Designing a minibinder for an actinomycete phosphotransferase family protein

A tryptophan set in a loop between two aspartates marks this site on the target, a phosphotransferase family protein from Actinomycetes. The site also includes aromatic residues on helices and small hydrophobic residues on strands.

Target sequence: MTTYGDPLQDALELDDLALDRWLAEFHARHPLRHPLHGDYYTGNTLARDGGIVAVLDWDEAFVGAPEVELAAAALEWGDDELGPSREFVQAYHEAGGTAGELDEEALAQLIRHKLRREYAYFHRAVRAGVRHDADDLEYHRDRVALFHELRP

Starting binder, 72 residues: GNGPALIPFSFDKALKDTFSVDDDERPKINAIFFDPDSDDGRLRVVIVQTDDDDIETLREIAEEAFEELRKQ

The two are predicted to dock like this:
């Protein structure tokens, strides 16, 4: 027994019709689609001399909106903090990325989308019998809290 | 700290320019490599598509391509 809370109950708490409507409207305004990595974070990179030289593990690649992956990557590189996440988005645009500009609302809502989507994945793993230690469970509980904290 | 050299996310432009968007929503990509030694301010990338998953083989392919591109 390592944590409080029931993953099944936490997954239900992330249902959010307002977010669903916001995403539908966002996608209508941002129609660009192209192949994306699908799981872009530091663990899928190789670094040399302080810079990234490769992106690996494209098993989750799919065609989608670059804005969604930008926000997801920004959260990962920002260590779940909005300030560093905004800095990543700025560096991305300076590097010539394809995603459109993200105002504060868009960044927060797309991060909430990522958090909800990843929690659904975690929930499926728990149902399939994957065991998680206390640090993993705390990590996921902290991300549920972040999802609610970022609510507009 | 948080400049373009630290976060070479602009591989999405290479993906957009390289692949046609159609009914096939899962492109076969093994790795994307970046040229760390660009001297003209351009970010050069190599997209590797092969049946081999060995990371050293993928790296060798990319390094040979970058050396060829630098001669141009």

All structures and outcomes here come from computation, and none was measured experimentally. Each candidate is made from, and compared with, the best design so far, called the reference. The first reference is the starting binder, which cannot be placed reliably on the target. Residues belong to the binder unless identified as the target's.

1. Is predicted binding increased, decreased or unchanged by L15F, in the first helix? Result: Decreased. An aromatic ring replaces leucine, but neither version has a dependable pose, so contacts cannot explain the drop.

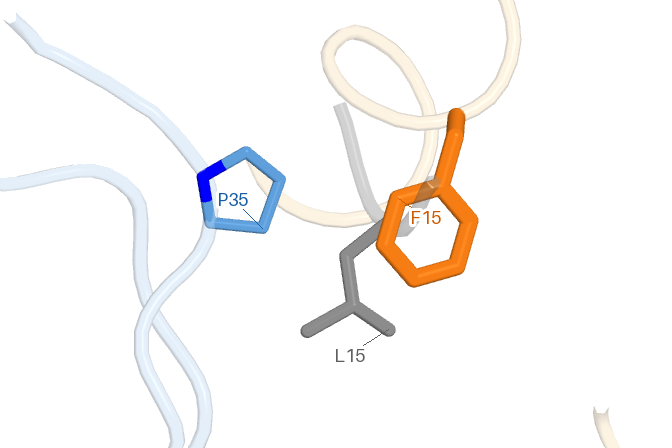
L15F near target P35, with the old side chain gray (overlaid on the new pose), the new one orange and the target blue. The close-ups each come from a single predicted structure, whose polar contacts are dashed; the text follows the consensus of the predictions, so the two can differ.

2. Does F11D, in the first helix, improve the modelled fit to the target? Result: No, predicted binding worsens. Trading a hydrophobic ring for a charge may remove useful surface, though both poses are too uncertain to tell.

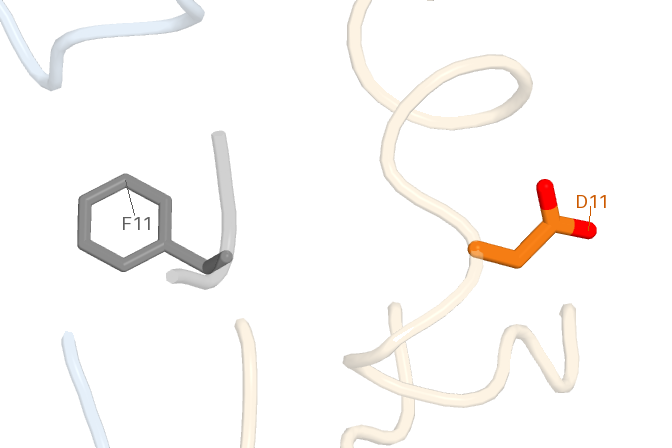
F11D, with no target residue near enough to draw.

3. Consider loop mutations G3N and V21L with P4V and F11L in the first helix. Do they raise, lower or preserve predicted binding? Result: They lower it. The binder's placement remains unresolved, and no single mutation can be blamed.

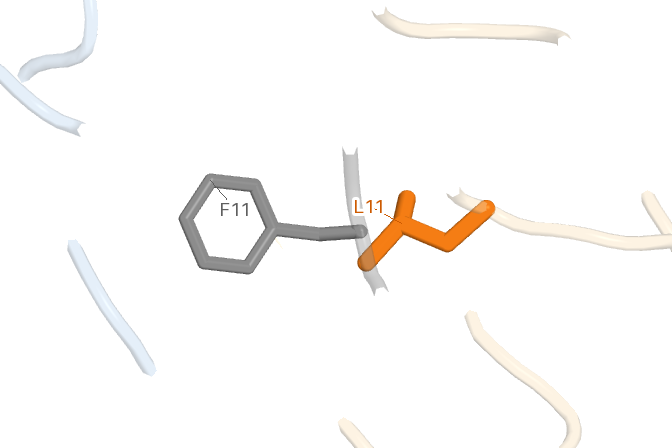
F11L, with no target residue within drawing range.

4. Is the candidate with P8Y, in the first helix, a better predicted binder than the reference? Result: Yes, by far. A well-defined pose appears, with Y8 against target Y40, E69, L70, F88 and Y92 and hydrogen-bonded to the backbone of target P66 and L70. Tyrosine probably fills this largely hydrophobic pocket, and removing proline may also steady the helix. This candidate becomes the reference.

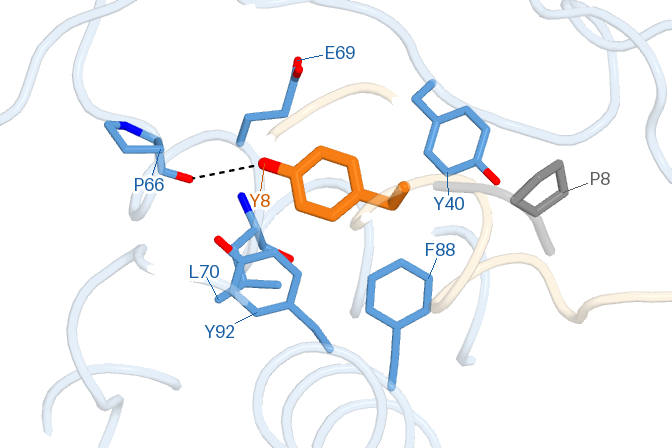
P8Y among target Y40, P66, E69, L70, F88 and Y92.

5. How do N2F, in the opening loop, and Y8L, F11Y and K16R, in the first helix, affect predicted binding? Result: It increases. F2 gains a backbone hydrogen bond with target I52. L8 gives up tyrosine's hydrogen bonds but still touches target Y40, L70, F88 and Y92. Y11 keeps the old ring's contacts with target H37, Y40, V55 and W58 and adds a hydrogen bond to target E69, a natural partner for a hydroxyl. R16 adds one to target T98. The credit cannot be divided, and all four mutations carry forward.

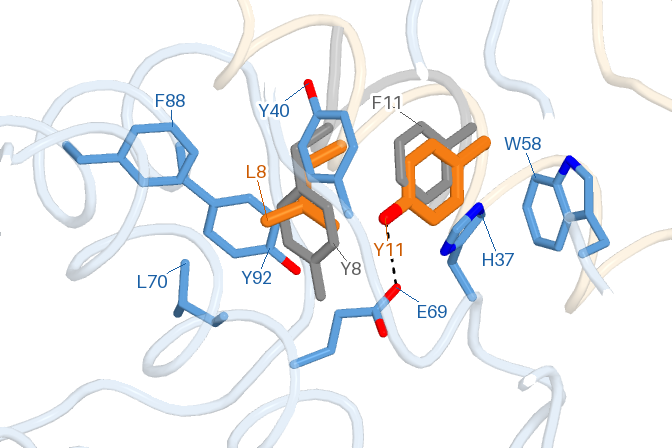
Y8L and F11Y with target H37, Y40, W58, E69, L70, F88 and Y92.

6. Do A5T, L8V and F9Y in the first helix, plus F33Y in the first strand, improve complementarity? Result: No, predicted binding worsens sharply. In the reference, A5, L8 and F9 cluster around target Y92, while F33 touches target A54. The candidate has no reliable pose, perhaps because beta-branched threonine and valine suit the helix poorly.

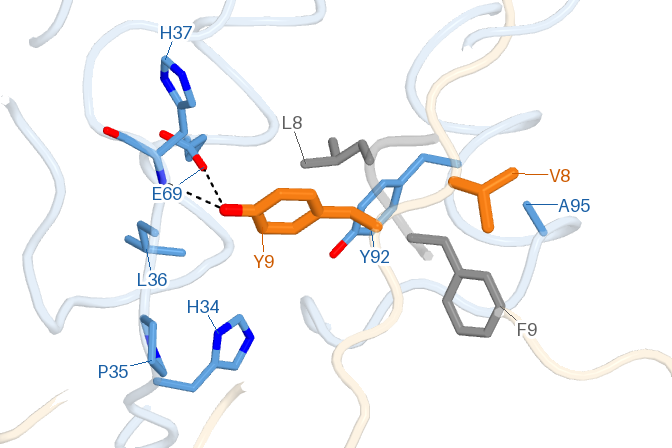
F9Y and L8V with target H34, P35, L36, H37, E69, Y92 and A95.

7. Consider P4L in the first helix, F33M in the first strand, and I29H and P36Y in loops. What happens to predicted binding? Result: It falls steeply, and the pose becomes uncertain. P4 rests on target W77 and F88 in the reference, and I29 on target W58. Disturbing either hydrophobic contact could contribute.

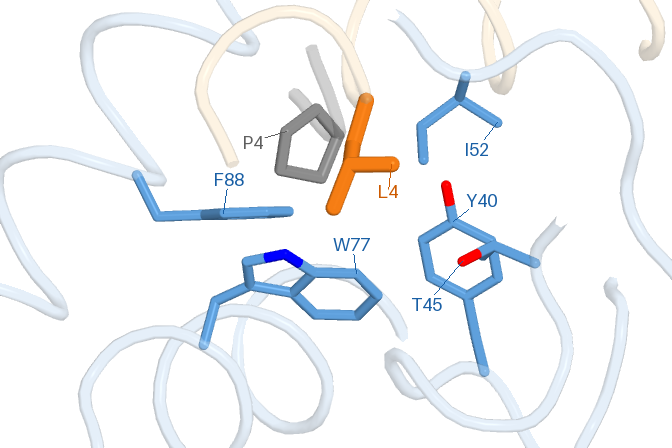
P4L with target Y40, T45, I52, W77 and F88.

8. Is the candidate with F2Y in the opening loop and P4N and L8Y in the first helix expected to outdo the reference? Result: No, it is a far poorer predicted binder. The pose shifts: Y2 takes over P4's contacts with target W77 and F88, N4 moves to target G50 and G51, and Y8 leaves target L70, F88 and Y92 for target V55, W58 and E69. Since Y8 helps in candidate 4, its value seems to depend on the surrounding sequence.

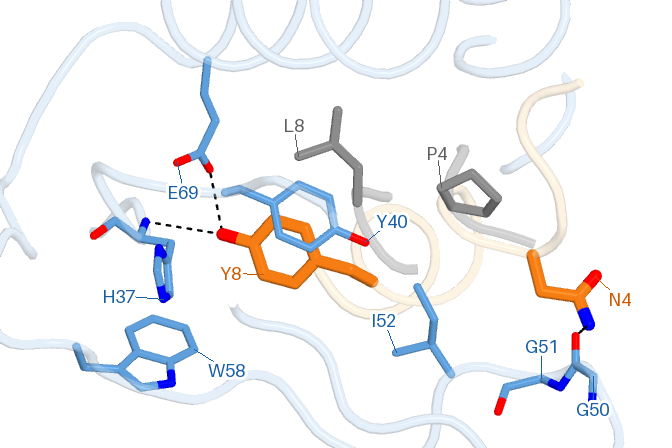
L8Y and P4N with target H37, Y40, G50, G51, I52, W58 and E69.

9. Is predicted binding increased, decreased or unchanged by A5V and F9L in the first helix with F33L in the first strand? Result: Decreased. All three keep their target partners, so their own contacts offer no explanation. Nearby, L8 loses target L70, Y11 loses target V55 and R16 loses its hydrogen bond to target T98, suggesting a subtly altered fit.

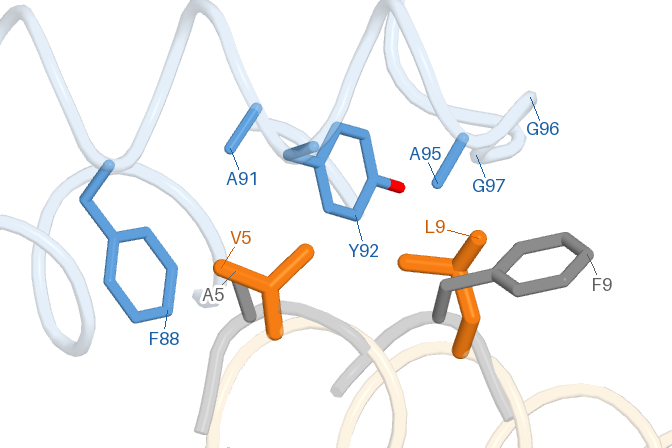
F9L and A5V with target F88, A91, Y92, A95, G96 and G97.

10. Does V45A, in the second strand, improve the modelled interface? Result: No, predicted binding is much worse. Neither residue makes lasting contact with the target. The smaller alanine may weaken the binder's own fold.

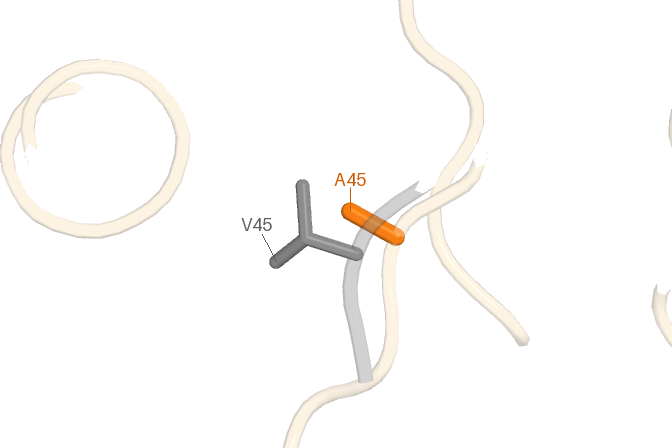
V45A, with no target residue close enough to show.

11. Consider L43I in a loop with I55L and K71A in the second helix. Do they raise, lower or preserve predicted binding? Result: They raise it. Positions 43 and 71 have no persistent target contact before or after, and L55 only grazes target L56, whereas I55 lies against target L46 and L56. The benefit may be indirect, as D12 regains a hydrogen bond to target Y92 that disappears in candidate 5. All three mutations join the reference.

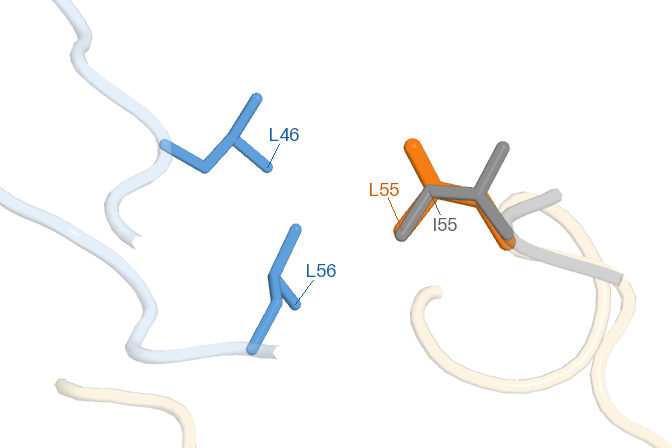
I55L beside target L46 and L56.

12. Is the candidate with L8F, F9Y and D12S in the first helix and F19L in the following loop a better predicted binder? Result: No, it is much poorer. F8 gains target E69 but loses target F88, while Y9 keeps the same partners. S12 lacks the hydrogen bond to target Y92, and L19 slips away from target P35. These losses may outweigh any relief from removing D12's negative charge near target E69.

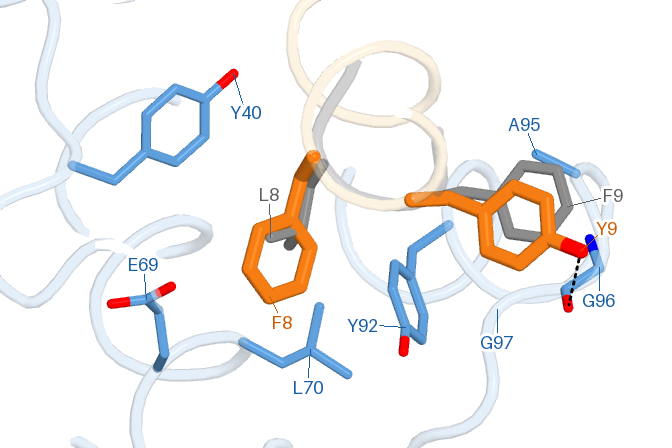
F9Y and L8F with target Y40, E69, L70, Y92, A95, G96 and G97.

13. How do L8V in the first helix and L55F and R59D in the second affect predicted binding? Result: It decreases greatly, and no trustworthy pose remains. L55 and R59 only brush the target in the reference, whereas L8 occupies the pocket. Valine may be too short there, as in candidate 6, but neither candidate isolates it.

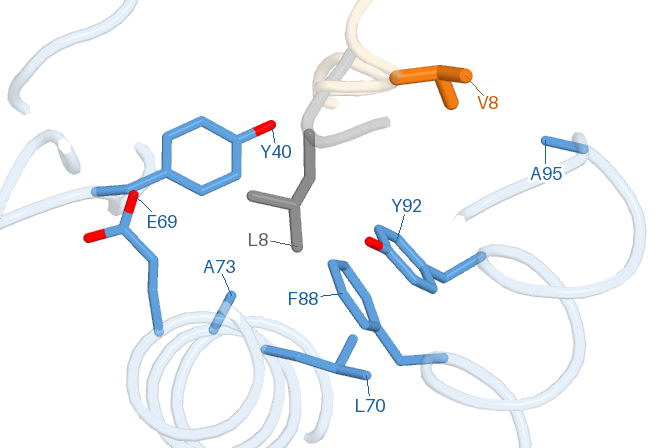
L8V, overlaid on the reference pose, with target Y40, E69, L70, A73, F88, Y92 and A95.

14. Do L8Q and F9V in the first helix, with the loop mutation F19Q, improve complementarity? Result: No, predicted binding is about the same. Q8 loses target L70 and F88 but keeps target Y40 and Y92 and hydrogen-bonds to the backbone of target E69, which may compensate. V9 retains most of phenylalanine's partners, and Q19 still meets target P35. The reference stays.

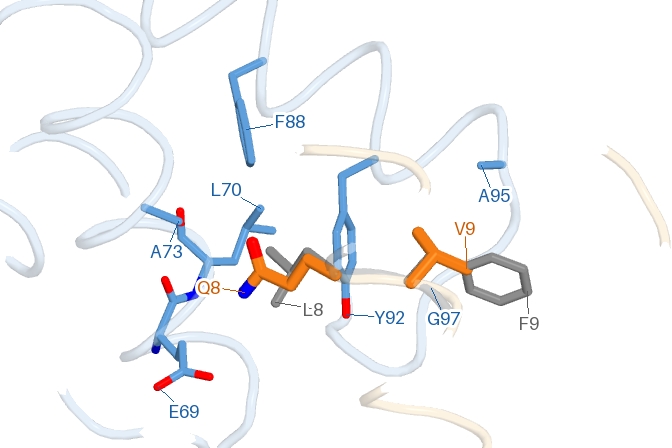
L8Q and F9V with target E69, L70, A73, F88, Y92, A95 and G97.

15. Consider P4Y, in the first helix. Does it raise, lower or preserve predicted binding? Result: It lowers it greatly. Proline nestles against target W77 and F88, and its backbone hydrogen-bonds to target Y40. Tyrosine touches target I52 instead, and F2 loses its backbone bond to that residue. The large ring probably cannot fit where compact proline does.

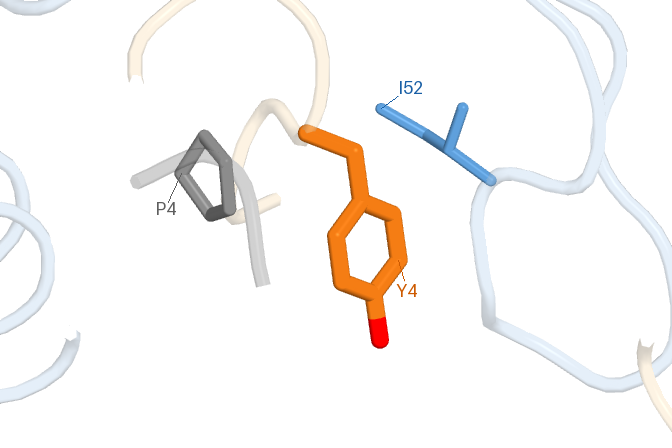
P4Y beside target I52.

16. Is the candidate with G1R at the chain's start, F9P and L15M in the first helix, and F34L in the first strand expected to bind better? Result: No, it is predicted to be far poorer. R1 loses glycine's backbone bond to target R48, and P9 loses target G96 and G97 and may distort the helix. M15 adds target H34, but L34, though still bonded to target V53, loses target A54 and V55. Any of the losses could matter.

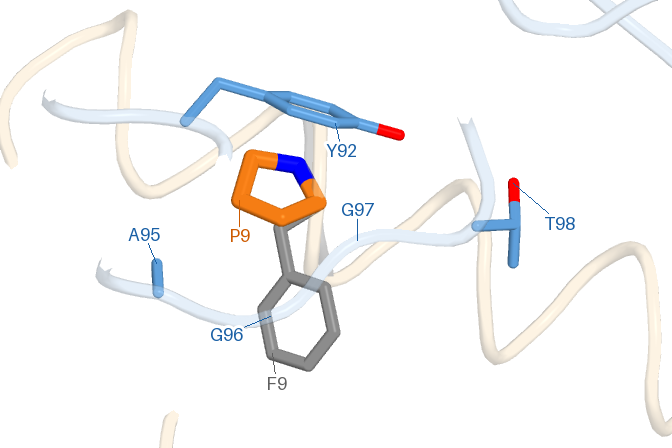
F9P with target Y92, A95, G96, G97 and T98.

17. Is predicted binding increased, decreased or unchanged by R59Q, in the second helix? Result: Essentially unchanged. Both side chains merely skim target L46, so the positive charge appears dispensable. The reference stays.

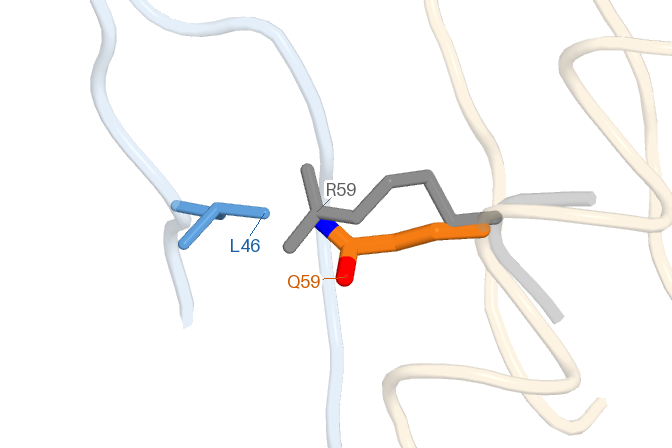
R59Q beside target L46.

The best design is candidate 11, which carries N2F, P8L, F11Y, K16R, L43I, I55L and K71A. Its interface is modelled with confidence, and its predicted binding is far better than the starting binder's.

Final sequence: GFGPALILFSYDKALRDTFSVDDDERPKINAIFFDPDSDDGRIRVVIVQTDDDDLETLREIAEEAFEELRAQ

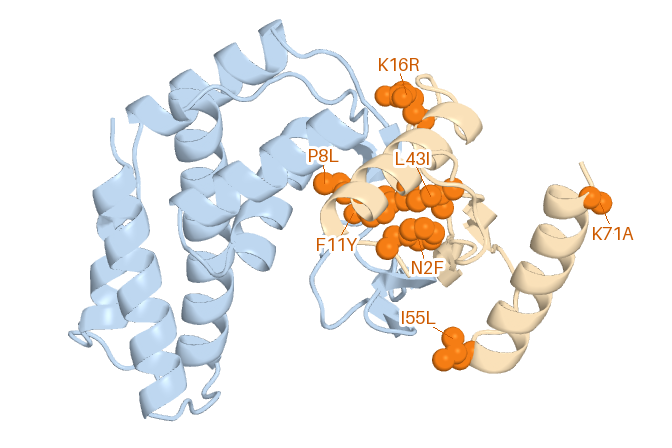
The final complex, with the target pale blue, the binder pale orange and side chains that differ from the start as orange spheres.

For this target, the predictions favor a helix laid across its aromatic residues. Compact proline at position 4 suits target W77 and F88, while small A5 and hydrophobic F9 flank target Y92. Position 8 appears to need enough reach to enter the pocket between target Y40 and Y92, which leucine, tyrosine and glutamine each manage in some sequence context. The favored design also has an aromatic hydrogen-bond donor at position 11 facing target E69, and polar D12 and R16 bonding to target Y92 and T98, although their separate contributions are untested.

Backbone hydrogen bonds extend the modelled interface, joining G1 and F2 to target R48 and I52, and I32 and F34 to target V55 and V53. Hydrophobic L15 and I29 cover target W58. The predictions argue against tyrosine at position 4, aspartate at 11, phenylalanine at 15 and, less certainly, valine at 8 or proline at 8 or 9. They also favor keeping V45, even though it makes no steady contact with the target.